Scientist: A leucine sits among charged residues on a helix of our target, a CRISPR-associated protein from Thermonema.

The target sequence is MLISFSELPLVQWSADQKEYAIRQYGKIEEVSFPKVPIEADVSYVEDLAERCFLRIMALIEDLGKGKEEVTILVRGEPSLSFAVVHLLQKEGFVCVVDASEKRKRLREDGTVEVVYDFYRFREYPRLS

The starting minibinder is MALSAAERRSIERHIELLLEFLRGNPALRRRTKRFLERLRRRPDYPFTREAFFEIASDILSERQREKYREFLARQ

The predicted pose of the binder on its target:
Amino acid sequence: MLISFSELPLVQWSADQKEYAIRQYGKIEEVSFPKVPIEADVSYVEDLAERCFLRIMALIEDLGKGKEEVTILVRGEPSLSFAVVHLLQKEGFVCVVDASEKRKRLREDGTVEVVYDFYRFREYPRLS
Amino acid sequence: MALSAAERRSIERHIELLLEFLRGNPALRRRTKRFLERLRRRPDYPFTREAFFEIASDILSERQREKYREFLARQ
């Protein structure tokens, strides 16, 4: 099972990314990534990270899953992402990020759209 | 604005009830307890009854919130 803790809502994922995630993890669940206020200090981010971590743990319990059955996608504001990945890894969870390439594509009407070509999920390194 | 003794007792009781609700998950219970105690000890954090319920609601899944409300109703 993949739990998406991402600023990009699951409904906005490309079909390729969703299909890849379902093939690799079987099921996708979602936990909203909160906004980090621009004025937030480190203490605020630390408290918010703990709330997010506890919410992720509570969801896993509610679904009756063990740690080996779950992978956590973390993508969003860097300071919160770092703190949540640290807490999850310290608890023995596997954390990943999407490896995607930003591309510009010309539409038929001459406008440029930005697309993200999903390639894979990449594990966050485990740092001691 | 200082919390009354009655308000402090109410918050302490609600913390105990949440931890009782979580007793089936010792790891989650232990971390939740540590987090709430850390917040309660902060001199510049207004740990009101409203703040407690906001945190509890934010931590619990939607299904767990329903079960938590039922648990509280039986107390």
């Amino acid at each position: 099972m993949l739990i998406s803790f991402s600023e990009l809502p699951l409904v906005q994922w490309s079909a390729d990314q969703k299909e890849y995630a379902i093939r690799q993890y079987g099921k996708i669940e979602e936990v909203s990534f909160p906004k980090v206020p621009i004025e937030a200090d480190v203490s605020y981010v630390e408290d918010l990270a703990e709330r997010c971590f506890l919410r992720i743990m509570a969801l896993i319990e509610d679904l009756g899953k063990g740690k080996e059955e779950v992978t956590i996608l973390v993508r969003g504001e860097p300071s919160l992402s770092f703190a949540v990945v640290h807490l999850l890894q310290k608890e023995g969870f596997v954390c990943v990020v999407d490896a995607s390439e930003k591309r510009k594509r010309l539409r038929e009407d001459g406008t440029v759209e930005v697309v993200y070509d999903f390639y894979r999920f990449r594990e966050y390194p485990r740092l001691s | 604005m200082a919390l009354s003794a009655a308000e402090r007792r109410s918050i302490e009781r609600h913390i105990e009830l949440l931890l009782e609700f979580l007793r089936g998950n010792p790891a989650l219970r232990r971390r939740t307890k540590r987090f709430l105690e850390r917040l309660r000890r902060r001199p510049d954090y207004p740990f009101t009854r409203e703040a407690f319920f906001e945190i509890a609601s934010d931590i619990l899944s939607e299904r767990q919130r329903e079960k938590y409300r039922e648990f509280l109703a039986r107390q």

How do they meet?

Colleague: That leucine, the target's Leu54, lies against the binder's Phe35 and Ile59, with charged pairs on either side. Every structure and outcome here is computed, with nothing measured in a lab. Each mutant is compared with the template, the best design so far, and all replacements are in the binder.

Scientist: What does Glu70→Ala do, in helix 4?

Colleague: The mutant ranks about level, so the template stays. Neither side chain keeps a contact with the target, which probably leaves little to gain or lose.

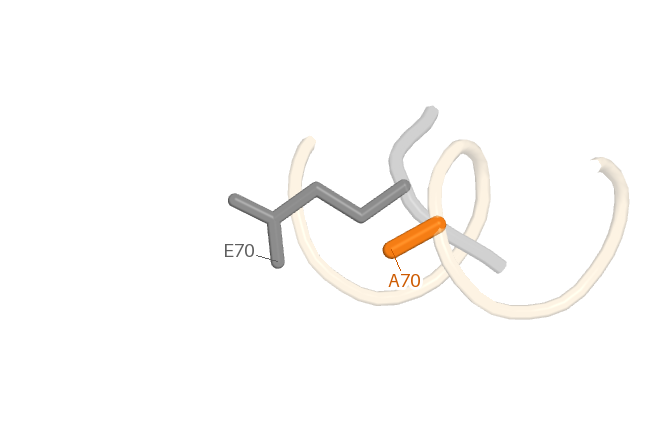
Glu70→Ala, with no target residue near enough to draw; close-ups show old side chains in gray, new ones in orange and target residues in blue. Dashes in these pictures mark polar contacts in a single prediction; the text follows the consensus of the predictions, so the two can differ.

Scientist: And Phe35→Asp in helix 2, together with Ser57→Trp in helix 3?

Colleague: That ranks far lower and is dropped. Phe35 lay across the target's Asp47, Glu50, Arg51 and Leu54, while Ser57 only grazed its Arg55. The mutant cannot be placed reliably, so its contacts are unknown. Trading an aromatic ring for an acid near other acids seems costly, but the bulky tryptophan could also be responsible.

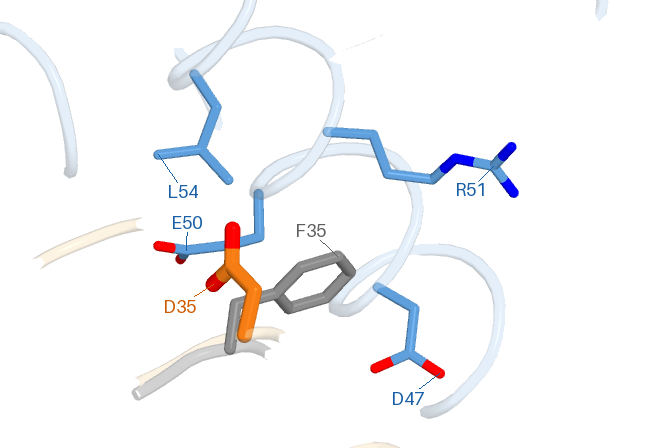
Phe35→Asp, laid onto the template's pose, with target Asp47, Glo50, Arg51 and Leu54.

Scientist: What about Ser61→Thr, in the loop after helix 3?

Colleague: The modelled interface improves greatly, and this becomes the template. Threonine keeps serine's hydrogen bond to the target's Asp62 and also nestles against that residue and neighboring Leu59. Its extra methyl plausibly adds packing without sacrificing the hydroxyl. Elsewhere, binder Leu28 reaches target Met57, binder Arg30 pairs with target Glu91, and binder Arg65 no longer crowds the like-charged target Arg55.

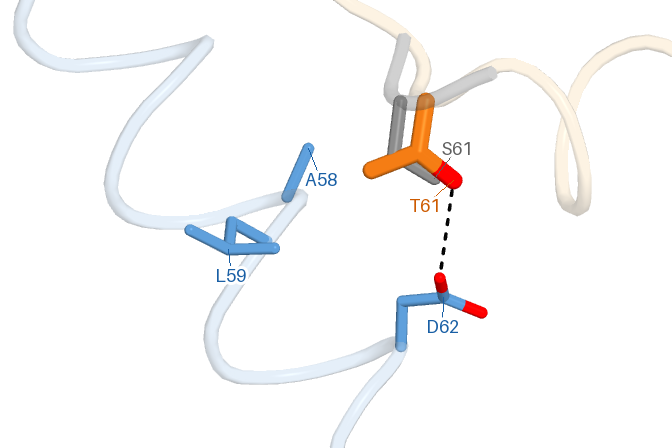
Ser61→Thr, with target Ala58, Leu59 and Asp62.

Scientist: How does Thr32→Ile fare, in helix 2?

Colleague: It ranks higher and is carried forward. Threonine only brushed the target's Leu54, whereas isoleucine rests against it. A nonpolar side chain probably suits that greasy neighbor better. The binder's Glu54 also gains a salt bridge with the target's Arg51.

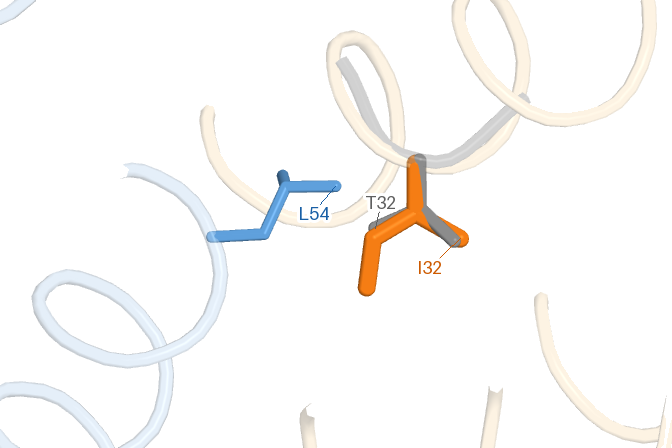
Thr32→Ile, with target Leu54.

Scientist: Take Arg42→Asn, in the loop after helix 2.

Colleague: This is predicted to be damaging, so arginine stays. It formed a salt bridge with the target's Asp47, and asparagine holds no lasting contact. The shorter, neutral side chain presumably lacks the reach and charge to serve that acid.

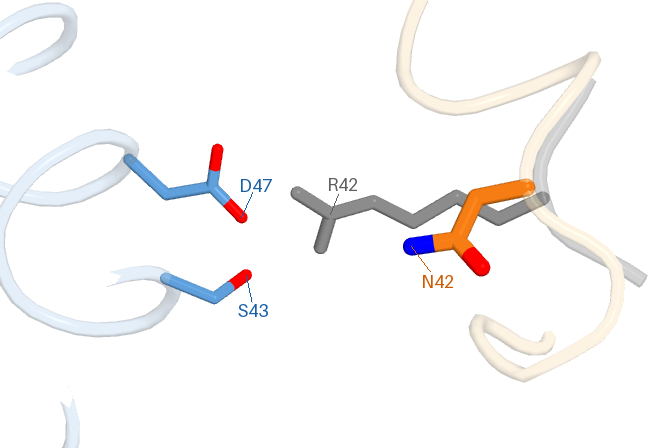
Arg42→Asn, with target Ser43 and Asp47.

Scientist: What happens with Leu28→Arg and Arg30→Lys, both in helix 2?

Colleague: The pair ranks worse and is not kept. Leu28 touched the target's Met57, Ala58 and Glu61. Arginine keeps Ala58 and forms a salt bridge with Glu61, but gives up Met57. Binder Arg30 is only marginally in touch with target Glu91 in this template, and lysine has no stable partner. Lost nonpolar packing may outweigh the new bridge, though the two replacements cannot be separated.

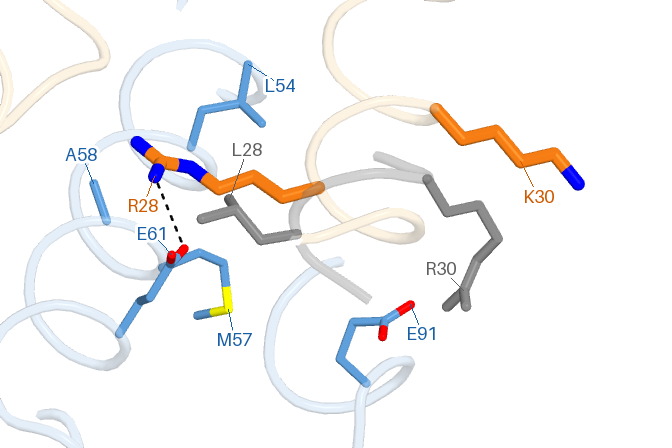
Leu28→Arg and Arg30→Lys, with target Leu54, Met57, Ala58, Glu61 and Glu91.

Scientist: And Arg31→Leu, on the same helix?

Colleague: It is predicted to be advantageous, making it the new template. Arginine leaned on the target's Phe53 and formed a salt bridge with its Glu91. Leucine loses the bridge but lies against Phe53, Met57 and Glu91, while binder Arg38 picks up target Glu50. Fuller coverage of the nonpolar patch may be what helps.

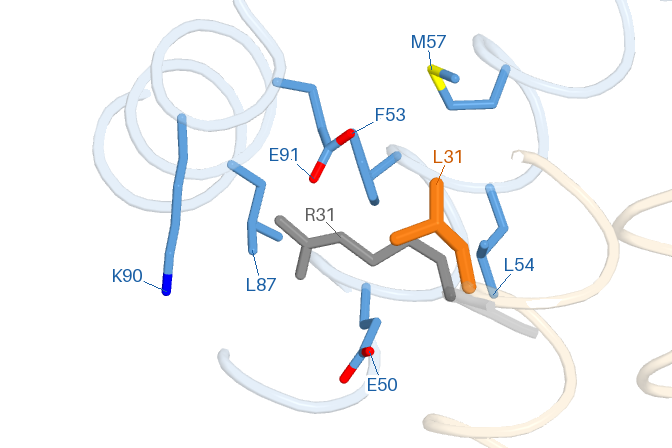
Arg31→Leu, with target residues including Phe53, Met57 and Glu91.

Scientist: What comes of reversing a charge in helix 3, with Glu54→Lys?

Colleague: The ranking hardly moves, and the template is unchanged. The binder's glutamate paired with the target's Arg51, whereas lysine finds no regular partner. That bridge appears dispensable, perhaps because binder Asp58 also engages Arg51.

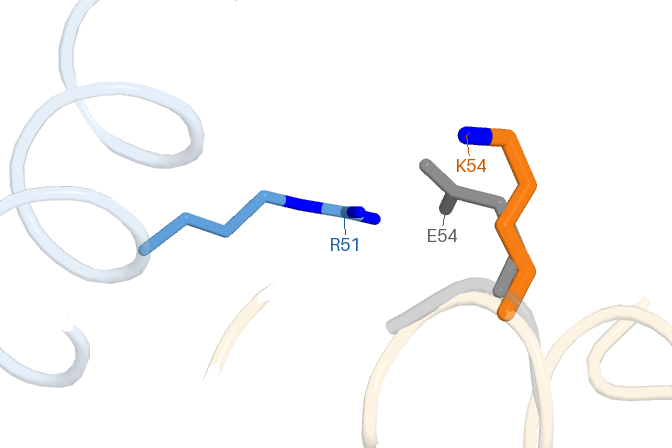
Binder Glu54→Lys, with target Arg51.

Scientist: How about Leu31→Lys, in helix 2?

Colleague: It is predicted to be tolerated, with no gain, so leucine remains. Lysine keeps the contacts with the target's Phe53, Met57 and Glu91 and adds a salt bridge to Glu91, while binder Arg30 loses its own. Its long hydrocarbon stem can apparently stand in for leucine, and the bridge simply changes hands.

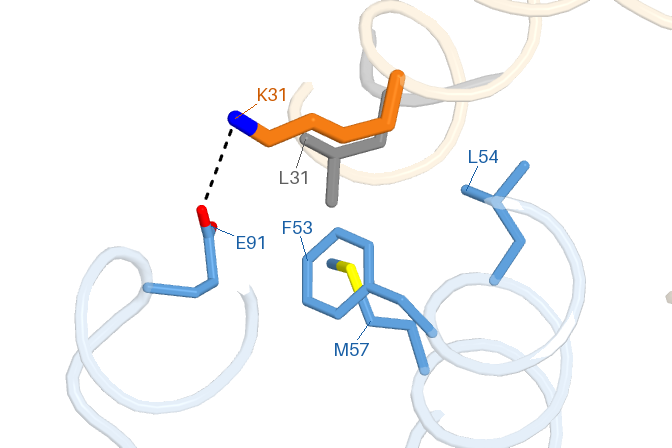
Leu31→Lys, with target Phe53, Leu54, Met57 and Glu91.

Scientist: What does Gln64→Glu do, in helix 4?

Colleague: The modelled interface deteriorates, and glutamine is retained. Both side chains touch the target's Ala58 and Asp62, but glutamine's amide also donates a hydrogen bond to the Ala58 backbone. Glutamate cannot do that, and it brings a negative charge close to Asp62. Both effects likely hurt, and binder Glu54 loses its bridge to target Arg51 as well.

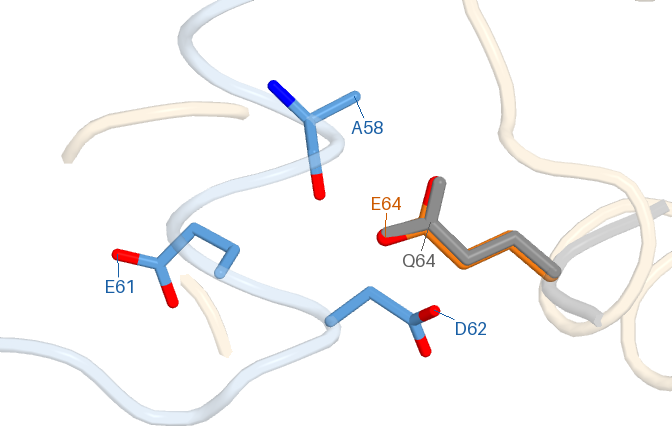
Gln64→Glu, with target Ala58, Glu61 and Asp62.

Scientist: And Leu28→Gln, in helix 2?

Colleague: That ranks far worse and is set aside. Glutamine still touches the target's Ala58 and makes a backbone hydrogen bond with its Glu61, but the Met57 contact disappears. Other contacts rearrange: binder Asp58 loses its salt bridge to target Arg51, and binder Thr61 shifts from target Leu59 to Ala58. Arginine at this position also let go of Met57, which suggests that a nonpolar side chain here steadies the interface.

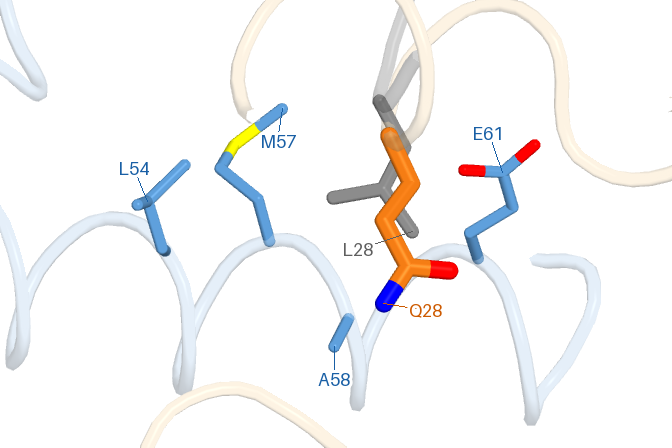
Leu28→Gln, with target Leu54, Met57, Ala58 and Glu61.

Scientist: What about Ile32→Leu, a turn further along?

Colleague: The mutant ranks much the same, so isoleucine stays. Both isomers sit against the target's Leu54, and their different branching seems unimportant.

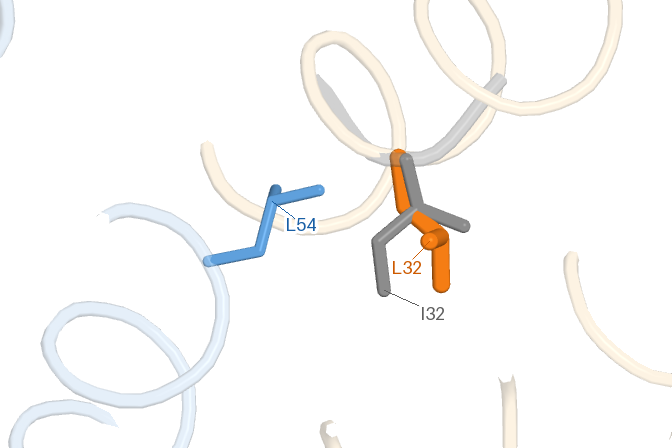
Ile32→Leu, with target Leu54.

Scientist: And Ile32→Met?

Colleague: This is predicted to be neutral, leaving the template as it is. Methionine only skims the target's Leu54, while binder Ile59 gains a contact with target Arg55. Close contact with Leu54 therefore cannot fully explain why threonine did worse. Nonpolar character, shared by isoleucine, leucine and methionine, may matter more than exact fit.

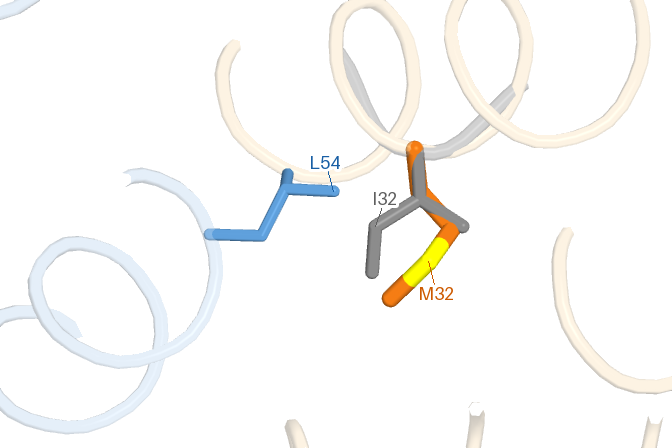
Ile32→Met, with target Leu54.

Scientist: How do Asn25→Ala and Tyr45→Arg fare, in the loops flanking helix 2?

Colleague: Together they rank better, and both enter the template. Alanine touches the target's Glu61, as asparagine did. Tyrosine had no persistent contact, whereas arginine forms a salt bridge with the target's Asp47. That added attraction is a plausible cause, but neither replacement appears alone, so the credit cannot be assigned.

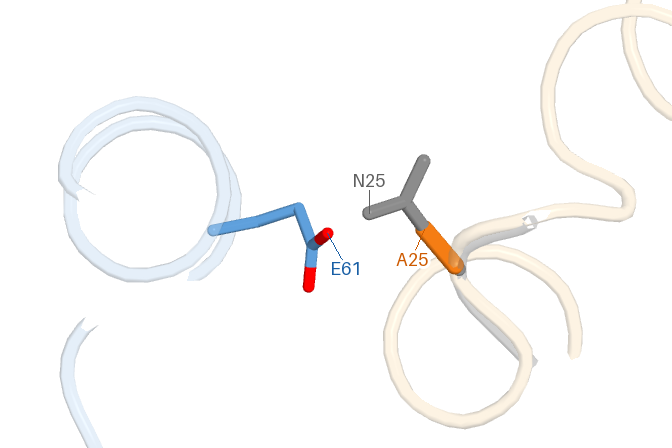
Asn25→Ala, with target Glu61.

Scientist: What if helix 2 gets its arginine back, with Leu31→Arg?

Colleague: The modelled interface holds about steady, so leucine is kept. Arginine covers the target's Phe53 and Met57 and forms salt bridges with its Glu50 and Glu91, while binder Arg38 loses Glu50. Unlike the earlier template's arginine, this one reaches Met57. That may explain why leucine's advantage vanishes here: covering the patch seems to count more than charge.

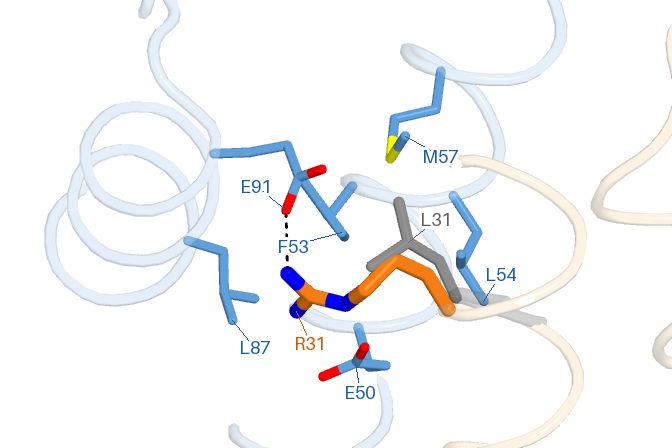
Leu31→Arg, with target residues including Glu50, Phe53, Met57 and Glu91.

Scientist: And Arg42→Gln, in the loop after helix 2?

Colleague: It ranks lower, and arginine stays. The salt bridge to the target's Asp47 goes, with no steady contact in its place. Binder Ile32 also slips off target Leu54, and binder Glu54 and Asp58 each lose contact of some kind with target Arg51. Glutamine is longer than asparagine yet also falls short of arginine in rank, which points to the missing positive charge.

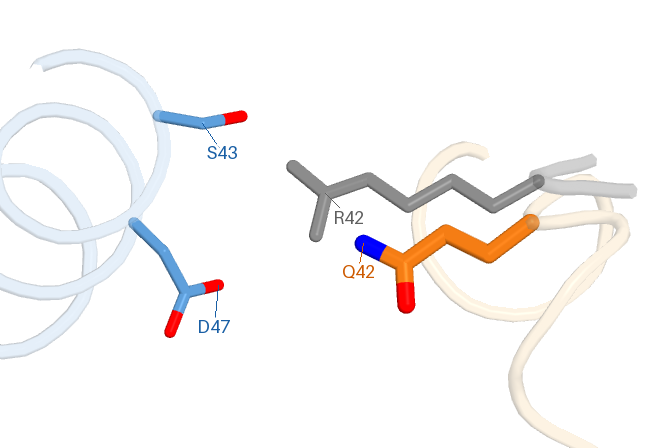
Arg42→Gln, with target Ser43 and Asp47.

Scientist: Which design comes out best overall?

Colleague: The template carrying Asn25→Ala, Arg31→Leu, Thr32→Ile, Tyr45→Arg and Ser61→Thr. It ranks far higher than the start, and its interface is predicted with confidence.

Its sequence is MALSAAERRSIERHIELLLEFLRGAPALRRLIKRFLERLRRRPDRPFTREAFFEIASDILTERQREKYREFLARQ

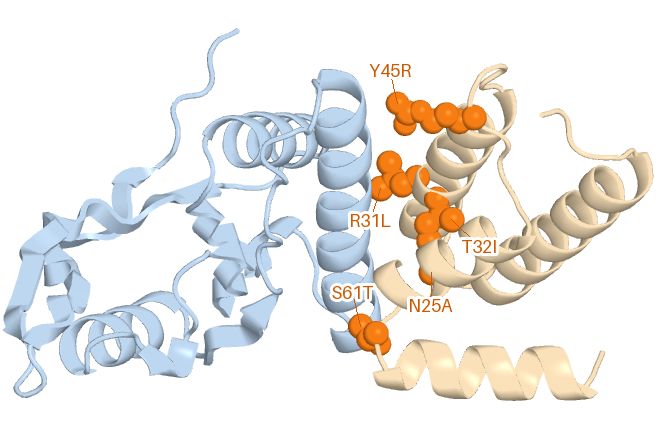
The final complex, with the target in pale blue, the binder in pale orange and side chains that differ from the start as orange spheres.

Scientist: So what does this target want from a binder?

Colleague: The predictions favor nonpolar cover over the target's Phe53, Leu54, Met57 and Ala58. On the binder, that means leucine at 28, isoleucine, leucine or methionine at 32, and leucine or a long basic side chain at 31. Phe35 and Ile59 also lie on target Leu54, though neither is varied alone.

At one end, the target's Asp47 favors positive charge, most clearly from binder Arg42, with Arg38 and Arg45 alongside. At the other, the predictions favor binder Thr61, packing and hydrogen bonding at target Asp62, and binder Gln64, donating to the backbone of target Ala58. They argue against a polar residue at binder position 28, a neutral amide at 42 and an acid at 64. The binder's Glu54 and Glu70 appear to leave room for change.